# Substitutions in a nanobody against a Pseudomonas winged helix-turn-helix protein

The target is a winged helix-turn-helix domain-containing protein from Pseudomonas.

Target sequence: MPHPQIRSLSPQCELILYHLRKGHTITQRSALMDFGIAALPRRIADLKEFGHEIESIREENKFTGQRYVRYRLVQQKKTA

Starting nanobody, numbered sequentially along the chain: QVQLVESVGGLVQPGDSLRLSCAASGPTFRIVVMAWFRQVPGKEREFVSHIAKTGRIVYADSVEGRFTISRDSAKRTVYLQMNTLAPEDTAAYYCAAYTGVISPGGELEIERSWGQGTLVTVSS

Folding the sequences together gives this model.
Amino acid sequence: MPHPQIRSLSPQCELILYHLRKGHTITQRSALMDFGIAALPRRIADLKEFGHEIESIREENKFTGQRYVRYRLVQQKKTA
Amino acid sequence: QVQLVESVGGLVQPGDSLRLSCAASGPTFRIVVMAWFRQVPGKEREFVSHIAKTGRIVYADSVEGRFTISRDSAKRTVYLQMNTLAPEDTAAYYCAAYTGVISPGGELEIERSWGQGTLVTVSS
Repeated sequence: MPHPQIRSLSPQCELILYHLRKGHTITQRSALMDFGIAALPRRIADLKEFGHEIESIREENKFTGQRYVRYRLVQQKKTA
Repeated sequence: QVQLVESVGGLVQPGDSLRLSCAASGPTFRIVVMAWFRQVPGKEREFVSHIAKTGRIVYADSVEGRFTISRDSAKRTVYLQMNTLAPEDTAAYYCAAYTGVISPGGELEIERSWGQGTLVTVSS
């Protein structure tokens, strides 16, 4: 199991993780707008490598037809 | 380089309130998030709360409902209103700023700067 003291998250990953831990979801657009993060899929990959389980939800904007991914942390509501 | 100066903390009684402030100087237009962390000696620094430039706020579960993060209209000063303080809230409190920077490769990255910390003691 990875331990944060041995391998620490980048500041971008920290911002995303704190956001996701509160049950919020994130898209490439909201990551850019809220946090200035331009490479969300790469940051999500980093978080998965660190041991976080993150679900990818494919969505479509019904007005433009644009397809995008929404990310959500898989959380247990009863943490240890 | 963004620089951060926290207000003086204090010694308070259980149940008391205390308000911390943190003023940013330097290239503050690059700040995307301001945050509060805290640290008990011998333990890791712990996330408390943050506020994004857009106004989005996140709290750690341990403080939600008791602490409130806010900022001034110029978005250079962040505050932490701490209500219903308990002995377990005793810690050094650190302000942090997350700033957008351009890496040598031309990519947008985020850098985190720390304040010097201020001690809050809640007597038992």

Every structure and binding effect described here is a computed prediction, not a measurement.

## Ala52 to Arg and Arg112 to Asn

The double substitution of Ala52 to Arg and Arg112 to Asn is predicted to severely compromise affinity. In the parent sequence, CDR2 residue Ala52 grazes target Asp34, while CDR3 residue Arg112 rests on target Pro11 and forms a salt bridge with Glu14. The candidate has no reliable pose, perhaps through crowding at 52 or lost charge at 112.

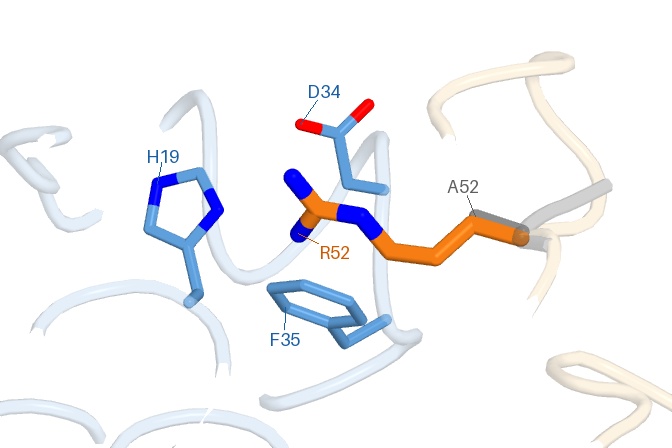
Ala52 to Arg, overlaid on the parent pose, with the old side chain gray, the new one orange and target His19, Asp34 and Phe35 blue. In every panel, a dashed line is a polar contact in that particular model; some don't hold up in repeat predictions, and the text doesn't count them.

## Arg56 to Phe and Ile110 to Leu

Against the target, the form with Arg56 to Phe and Ile110 to Leu is predicted to perform on a par with the parent sequence, which is retained. In CDR2, Phe56 gives up a salt bridge to target Asp34 but lies against His19 and His24. In CDR3, Leu110 keeps target Gln12 and loses Pro11, while binder His50 gains target Leu15. Gains and losses may cancel.

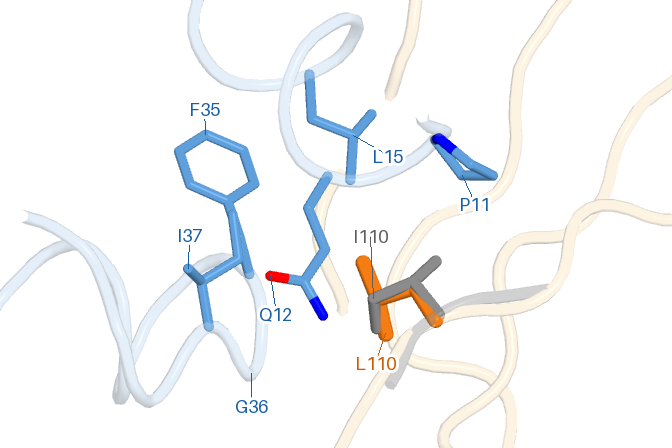
Ile110 to Leu beside target Pro11, Gln12 and Leu15.

## Tyr59 to Lys and Arg112 to Leu

The computed verdict on Tyr59 to Lys with Arg112 to Leu is sharply reduced binding. No dependable complex emerges, but charge offers an explanation. Leucine cannot pair with target Glu14, and lysine brings a positive charge to a CDR2 position that skims target Lys22.

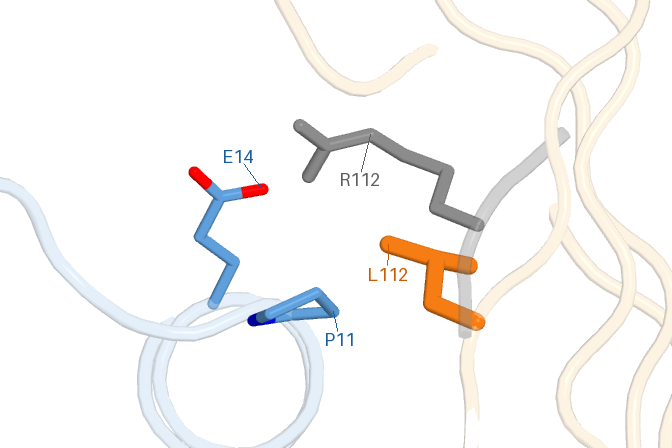
Arg112 to Leu near target Pro11 and Glu14.

## Gly100 to Leu and Ile110 to Ala

With Gly100 to Leu and Ile110 to Ala in place, predicted binding is much stronger than for the parent sequence. Leu100 reaches target Gly36, where glycine makes no lasting contact, while Ala110 largely withdraws from target Pro11 and Gln12. Binder His50 and Thr54 gain packing against target Leu15 and Asp34, respectively. Added buried surface may explain the gain, though neither CDR3 substitution is tested alone. Both enter the parent sequence.

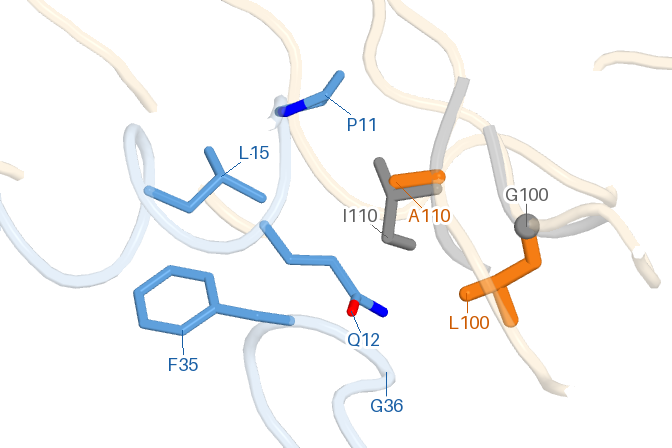
Gly100 to Leu and Ile110 to Ala with target Pro11, Gln12 and Gly36.

## Arg56 to Leu and Arg112 to Ser

The predicted effect of Arg56 to Leu and Arg112 to Ser on binding is strongly negative. The parent's arginines pair with target Asp34 and Glu14, respectively. Neutral replacements can form neither salt bridge, which may be why the candidate cannot be placed with confidence.

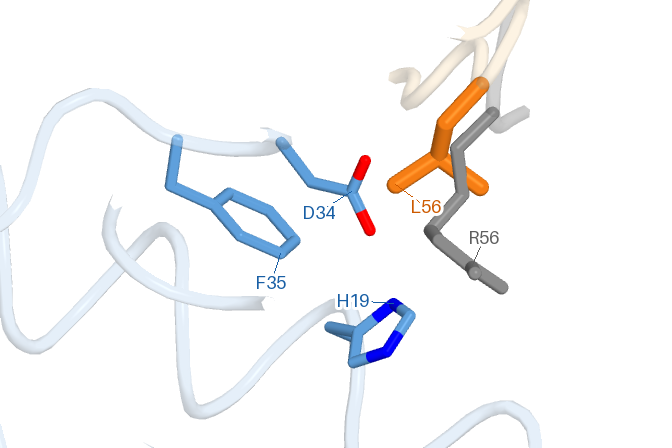
Arg56 to Leu beside target His19, Asp34 and Phe35.

## Lys53 to Arg and Val58 to Ile

Changing Lys53 to Arg and Val58 to Ile in CDR2 is predicted to spare affinity. Arg53 only brushes target Asp34, and Ile58 adds target His19 to its Lys22 contact. The backbone of binder Tyr59 gains a hydrogen bond to target Lys22, but binder His50 leaves target Leu15. The exchange appears even, and the parent sequence stays.

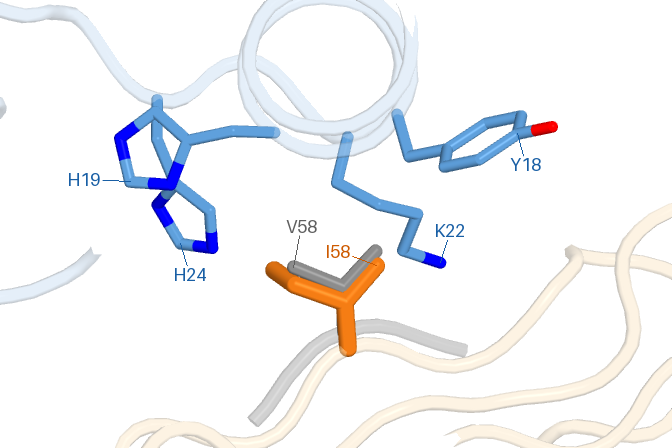
Val58 to Ile among target Tyr18, His19 and Lys22.

## Leu108 to Val and Ala110 to Arg

The form with Leu108 to Val and Ala110 to Arg is predicted to perform far worse than the parent sequence. Both original CDR3 residues lightly touch the target around Gln12. The candidate lacks a trustworthy pose; a long, charged arginine may fit poorly here, although shortening residue 108 could also matter.

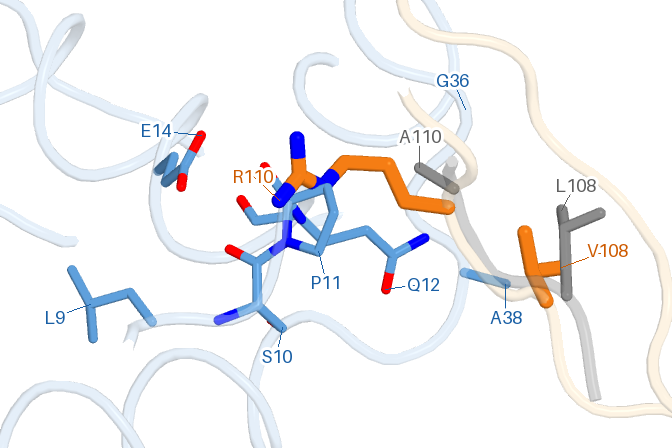
Leu108 to Val and Ala110 to Arg, overlaid on the parent pose near target Pro11, Gln12 and Ala38.

## Ala52 to Gln and Thr54 to Asn

For Ala52 to Gln with Thr54 to Asn, the predicted verdict is greatly reduced binding. Both parent residues sit against target Asp34, and Thr54 hydrogen-bonds to it. Amides can also form hydrogen bonds, but no convincing complex results, suggesting that this part of CDR2 needs compact side chains.

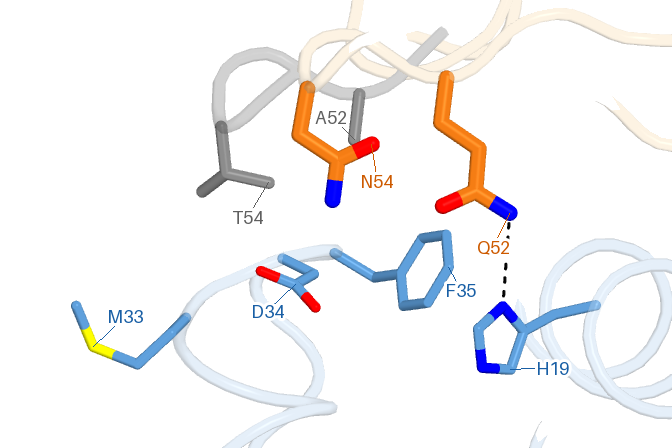
Ala52 to Gln and Thr54 to Asn around target Met33, Asp34 and Phe35.

## Val58 to Ala and Glu107 to Tyr

With Val58 to Ala and Glu107 to Tyr, modelled binding is weaker than for the parent sequence. Ala58 loses the packing against target Lys22 and scarcely reaches Tyr18 and His19. In CDR3, Tyr107 forfeits a salt bridge to target Arg42 and finds no stable partner. Either loss could account for the decline.

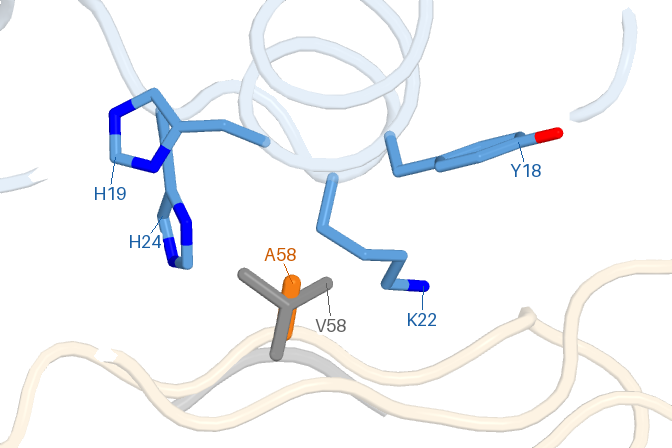
Val58 to Ala facing target Tyr18, His19 and Lys22.

## Thr54 to Phe and Tyr98 to Ile

Thr54 to Phe with Tyr98 to Ile has a strongly negative effect on predicted binding. In the parent's CDR3, Tyr98 lies against target Pro11 and Leu15 and hydrogen-bonds to Glu14. Isoleucine lacks both ring and hydroxyl, and Phe54 cannot replace threonine's hydrogen bond to target Asp34. Without a reliable pose, these remain plausible causes only.

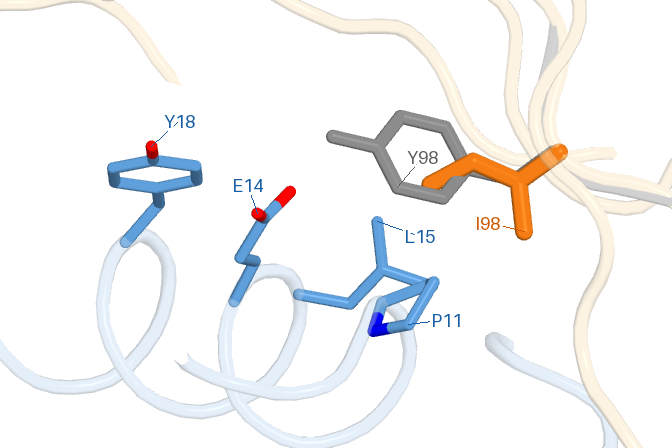
Tyr98 to Ile, overlaid on the parent pose beside target Pro11, Glu14 and Leu15.

## Ala52 to Tyr, Thr54 to Trp, Tyr98 to Phe and Arg112 to Tyr

Together, Ala52 to Tyr, Thr54 to Trp, Tyr98 to Phe and Arg112 to Tyr are predicted to compromise affinity severely. No clear binding arrangement is found. Large rings at 52 and 54 probably crowd target Asp34, while the other substitutions remove the hydroxyl and the charge that engage target Glu14.

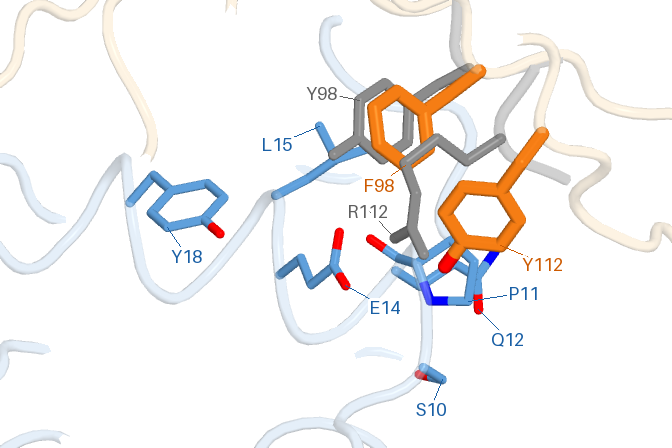
Tyr98 to Phe and Arg112 to Tyr, overlaid on the parent pose near target Pro11, Glu14 and Leu15.

## Tyr59 to Ile, Leu100 to Val, Glu109 to Leu and Arg112 to Lys

The candidate with Tyr59 to Ile, Leu100 to Val, Glu109 to Leu and Arg112 to Lys is expected to bind far worse than the parent sequence. Its pose is uncertain. Binder Tyr59 and Glu109 only graze the target, whereas Leu100 and Arg112 engage target Gly36 and Glu14. Valine and lysine preserve the chemistry but may lack the reach.

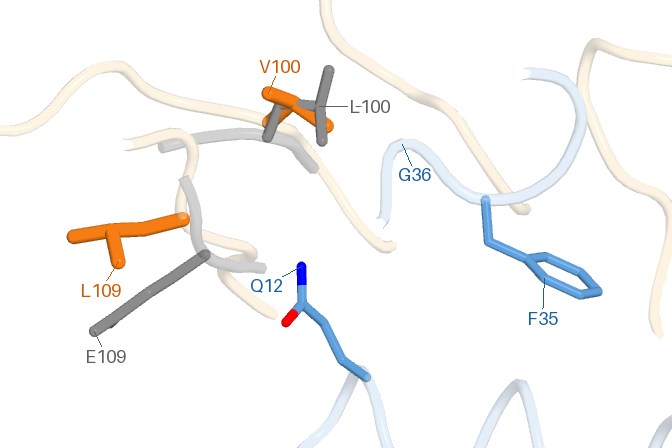
Leu100 to Val and Glu109 to Leu, overlaid on the parent pose by target Gln12, Phe35 and Gly36.

## Arg56 to Met, Val58 to Arg, Leu100 to Ser and Leu108 to Tyr

The computed verdict on Arg56 to Met, Val58 to Arg, Leu100 to Ser and Leu108 to Tyr is reduced binding. Arg58 hydrogen-bonds to target His24, and Tyr108 makes a backbone hydrogen bond to target Gln12. However, Met56 touches target Asp34 without a salt bridge, Ser100 loses target Gly36, and binder His50 and Thr54 lose packing. The new contacts apparently fail to compensate.

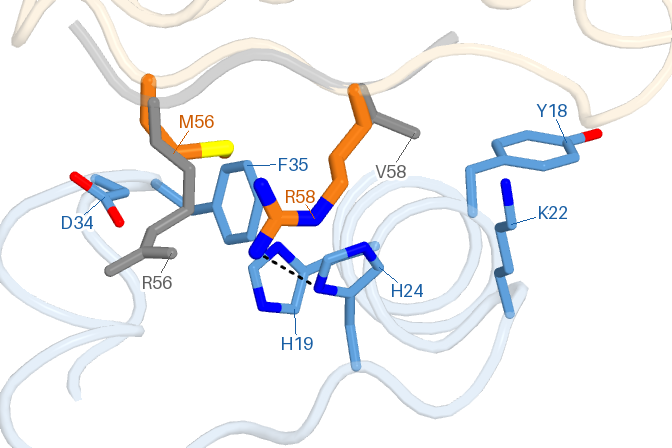
Arg56 to Met and Val58 to Arg with target His19, His24 and Asp34.

## Ile102 to Val, Pro104 to Gly, Ala110 to Ile and Glu111 to Asp

With Ile102 to Val, Pro104 to Gly, Ala110 to Ile and Glu111 to Asp in place, predicted binding is weaker than for the parent sequence. Ile110 regains target Pro11 and Gln12; the other positions have no lasting contact before or after. Elsewhere, binder Glu107 loses its salt bridge to target Arg42, and binder Thr54 its packing against target Asp34. Exchanging rigid proline for flexible glycine may loosen CDR3.

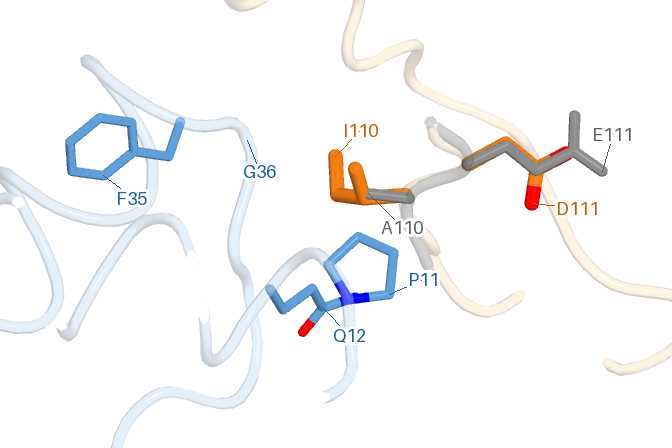
Ala110 to Ile and Glu111 to Asp, shown with target Pro11 and Gln12.

## Val58 to Ile, Tyr59 to Ala, Glu109 to Asp and Ala110 to Leu

The predicted effect of Val58 to Ile, Tyr59 to Ala, Glu109 to Asp and Ala110 to Leu on binding is positive. The larger Ile58 spans target Tyr18 and His19 as well as Lys22, to which the binder's Ala59 backbone hydrogen-bonds. Leu110 settles against target Gln12, which Asp109, like glutamate, only brushes. Binder His50 loses target Leu15.

Broader nonpolar packing may help, but Ile58 and Leu110 each appear in earlier neutral candidates, so the gain may depend on context. All four substitutions enter the parent sequence.

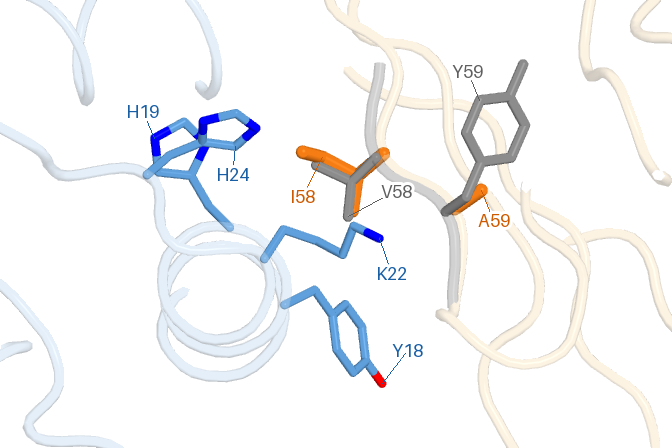
Val58 to Ile and Tyr59 to Ala beside target Tyr18, His19 and Lys22.

## Val32 to Pro and Val33 to Ile

Changing Val32 to Pro and Val33 to Ile severely compromises predicted affinity. Both CDR1 valines press against target Phe35, and Val33 also meets target Leu15. The candidate has no dependable pose: proline may distort the backbone, or isoleucine may overfill a snug hydrophobic contact.

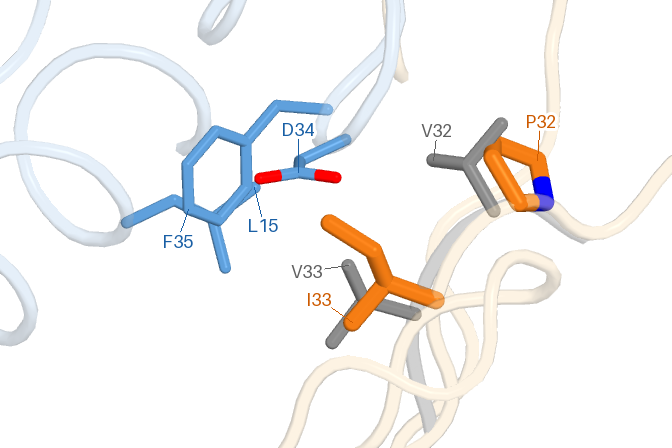
Val32 to Pro and Val33 to Ile near target Leu15 and Phe35.

## Arg56 to Lys and Ile58 to Ala

The form with Arg56 to Lys and Ile58 to Ala is predicted to perform worse than the parent sequence. Lys56 keeps the salt bridge to target Asp34 but loses His19, and Ala58 hardly reaches the target helix. Target Lys22 also loses its bonds to binder Ala59 and Asp61, suggesting that packing here supports neighboring polar contacts.

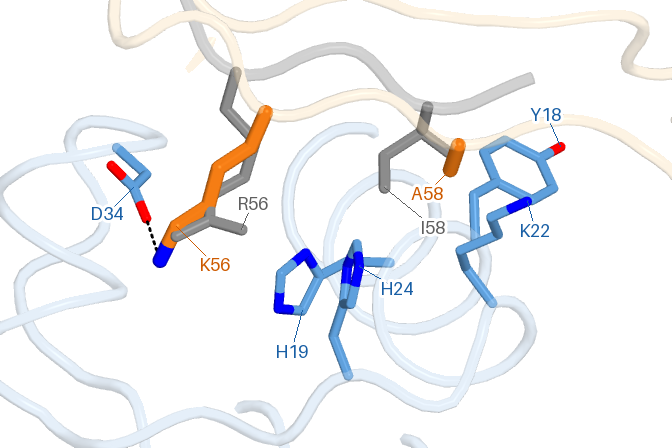
Arg56 to Lys and Ile58 to Ala with target His19, Lys22 and Asp34.

## Ile58 to Gly and Tyr98 to Gln

The modelled verdict on Ile58 to Gly with Tyr98 to Gln is greatly reduced binding. Glycine has no side chain to cover target Tyr18, His19 and Lys22, and glutamine lacks the ring that meets target Pro11 and Leu15. Stripping both patches may explain why no credible complex emerges.

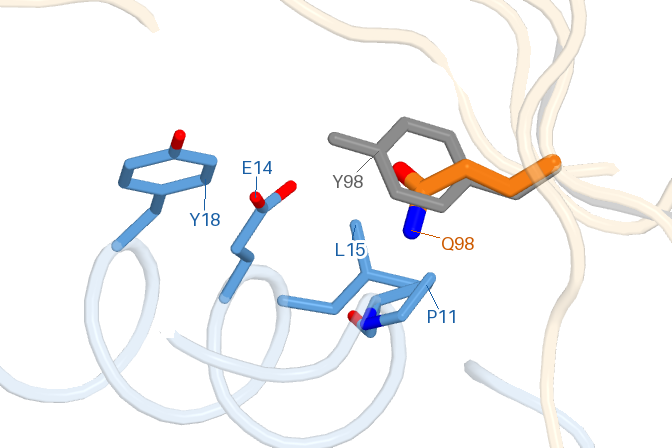
Tyr98 to Gln, overlaid on the parent pose beside target Pro11, Glu14 and Leu15.

## Thr54 to Ile and Leu108 to Lys

With Thr54 to Ile and Leu108 to Lys, computed binding is weaker than for the parent sequence. Ile54 still contacts target Asp34 but has no hydroxyl for the hydrogen bond. Lys108 abandons leucine's nonpolar contact with target Ala38 and merely skims Gln12. Both losses may contribute.

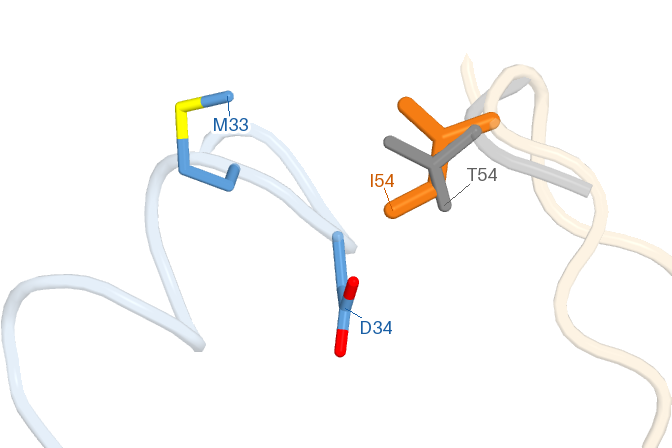
Thr54 to Ile next to target Met33 and Asp34.

## The resulting design and what the predictions favor

The best design carries Val58 to Ile, Tyr59 to Ala, Gly100 to Leu, Glu109 to Asp and Ile110 to Leu. It has a confidently modelled interface and is predicted to bind far better than the starting nanobody.

Final sequence: QVQLVESVGGLVQPGDSLRLSCAASGPTFRIVVMAWFRQVPGKEREFVSHIAKTGRIIAADSVEGRFTISRDSAKRTVYLQMNTLAPEDTAAYYCAAYTLVISPGGELDLERSWGQGTLVTVSS

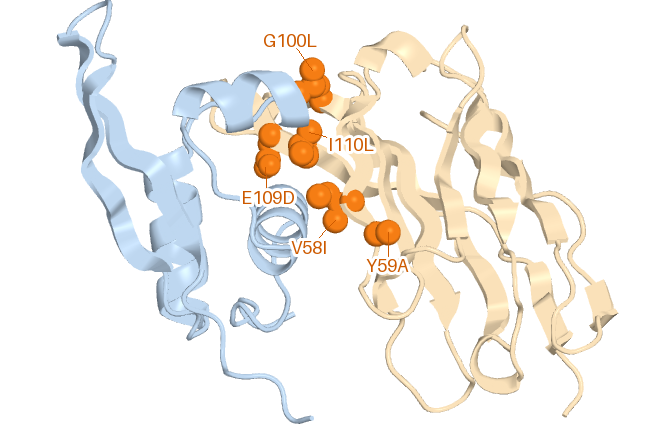
The final complex, with the target pale blue, the binder pale orange and side chains that differ from the start as orange spheres.

Because every candidate combines substitutions, preferences at single positions are inferences. The predictions favor an arginine and a hydroxyl at each of the main acidic sites: binder Arg112 and Tyr98 at target Glu14, and binder Arg56 and Thr54 at target Asp34. Target Lys22 takes the opposite charge, from framework Asp61 and Glu64, plus a backbone hydrogen bond from binder residue 59.

Around these polar contacts, the predictions favor well-fitted nonpolar side chains. Binder Val32 and Val33 cover target Phe35, framework Phe37 and Phe47 meet target Tyr18, and binder Ile58 lies along the same helix. Leucines at binder positions 100, 108 and 110 reach target Gly36, Ala38 and Gln12, respectively.

The predictions argue against replacing binder Arg112 or Tyr98, enlarging residues 52 or 54, shrinking residue 58, and placing positive charges at 108 or 110.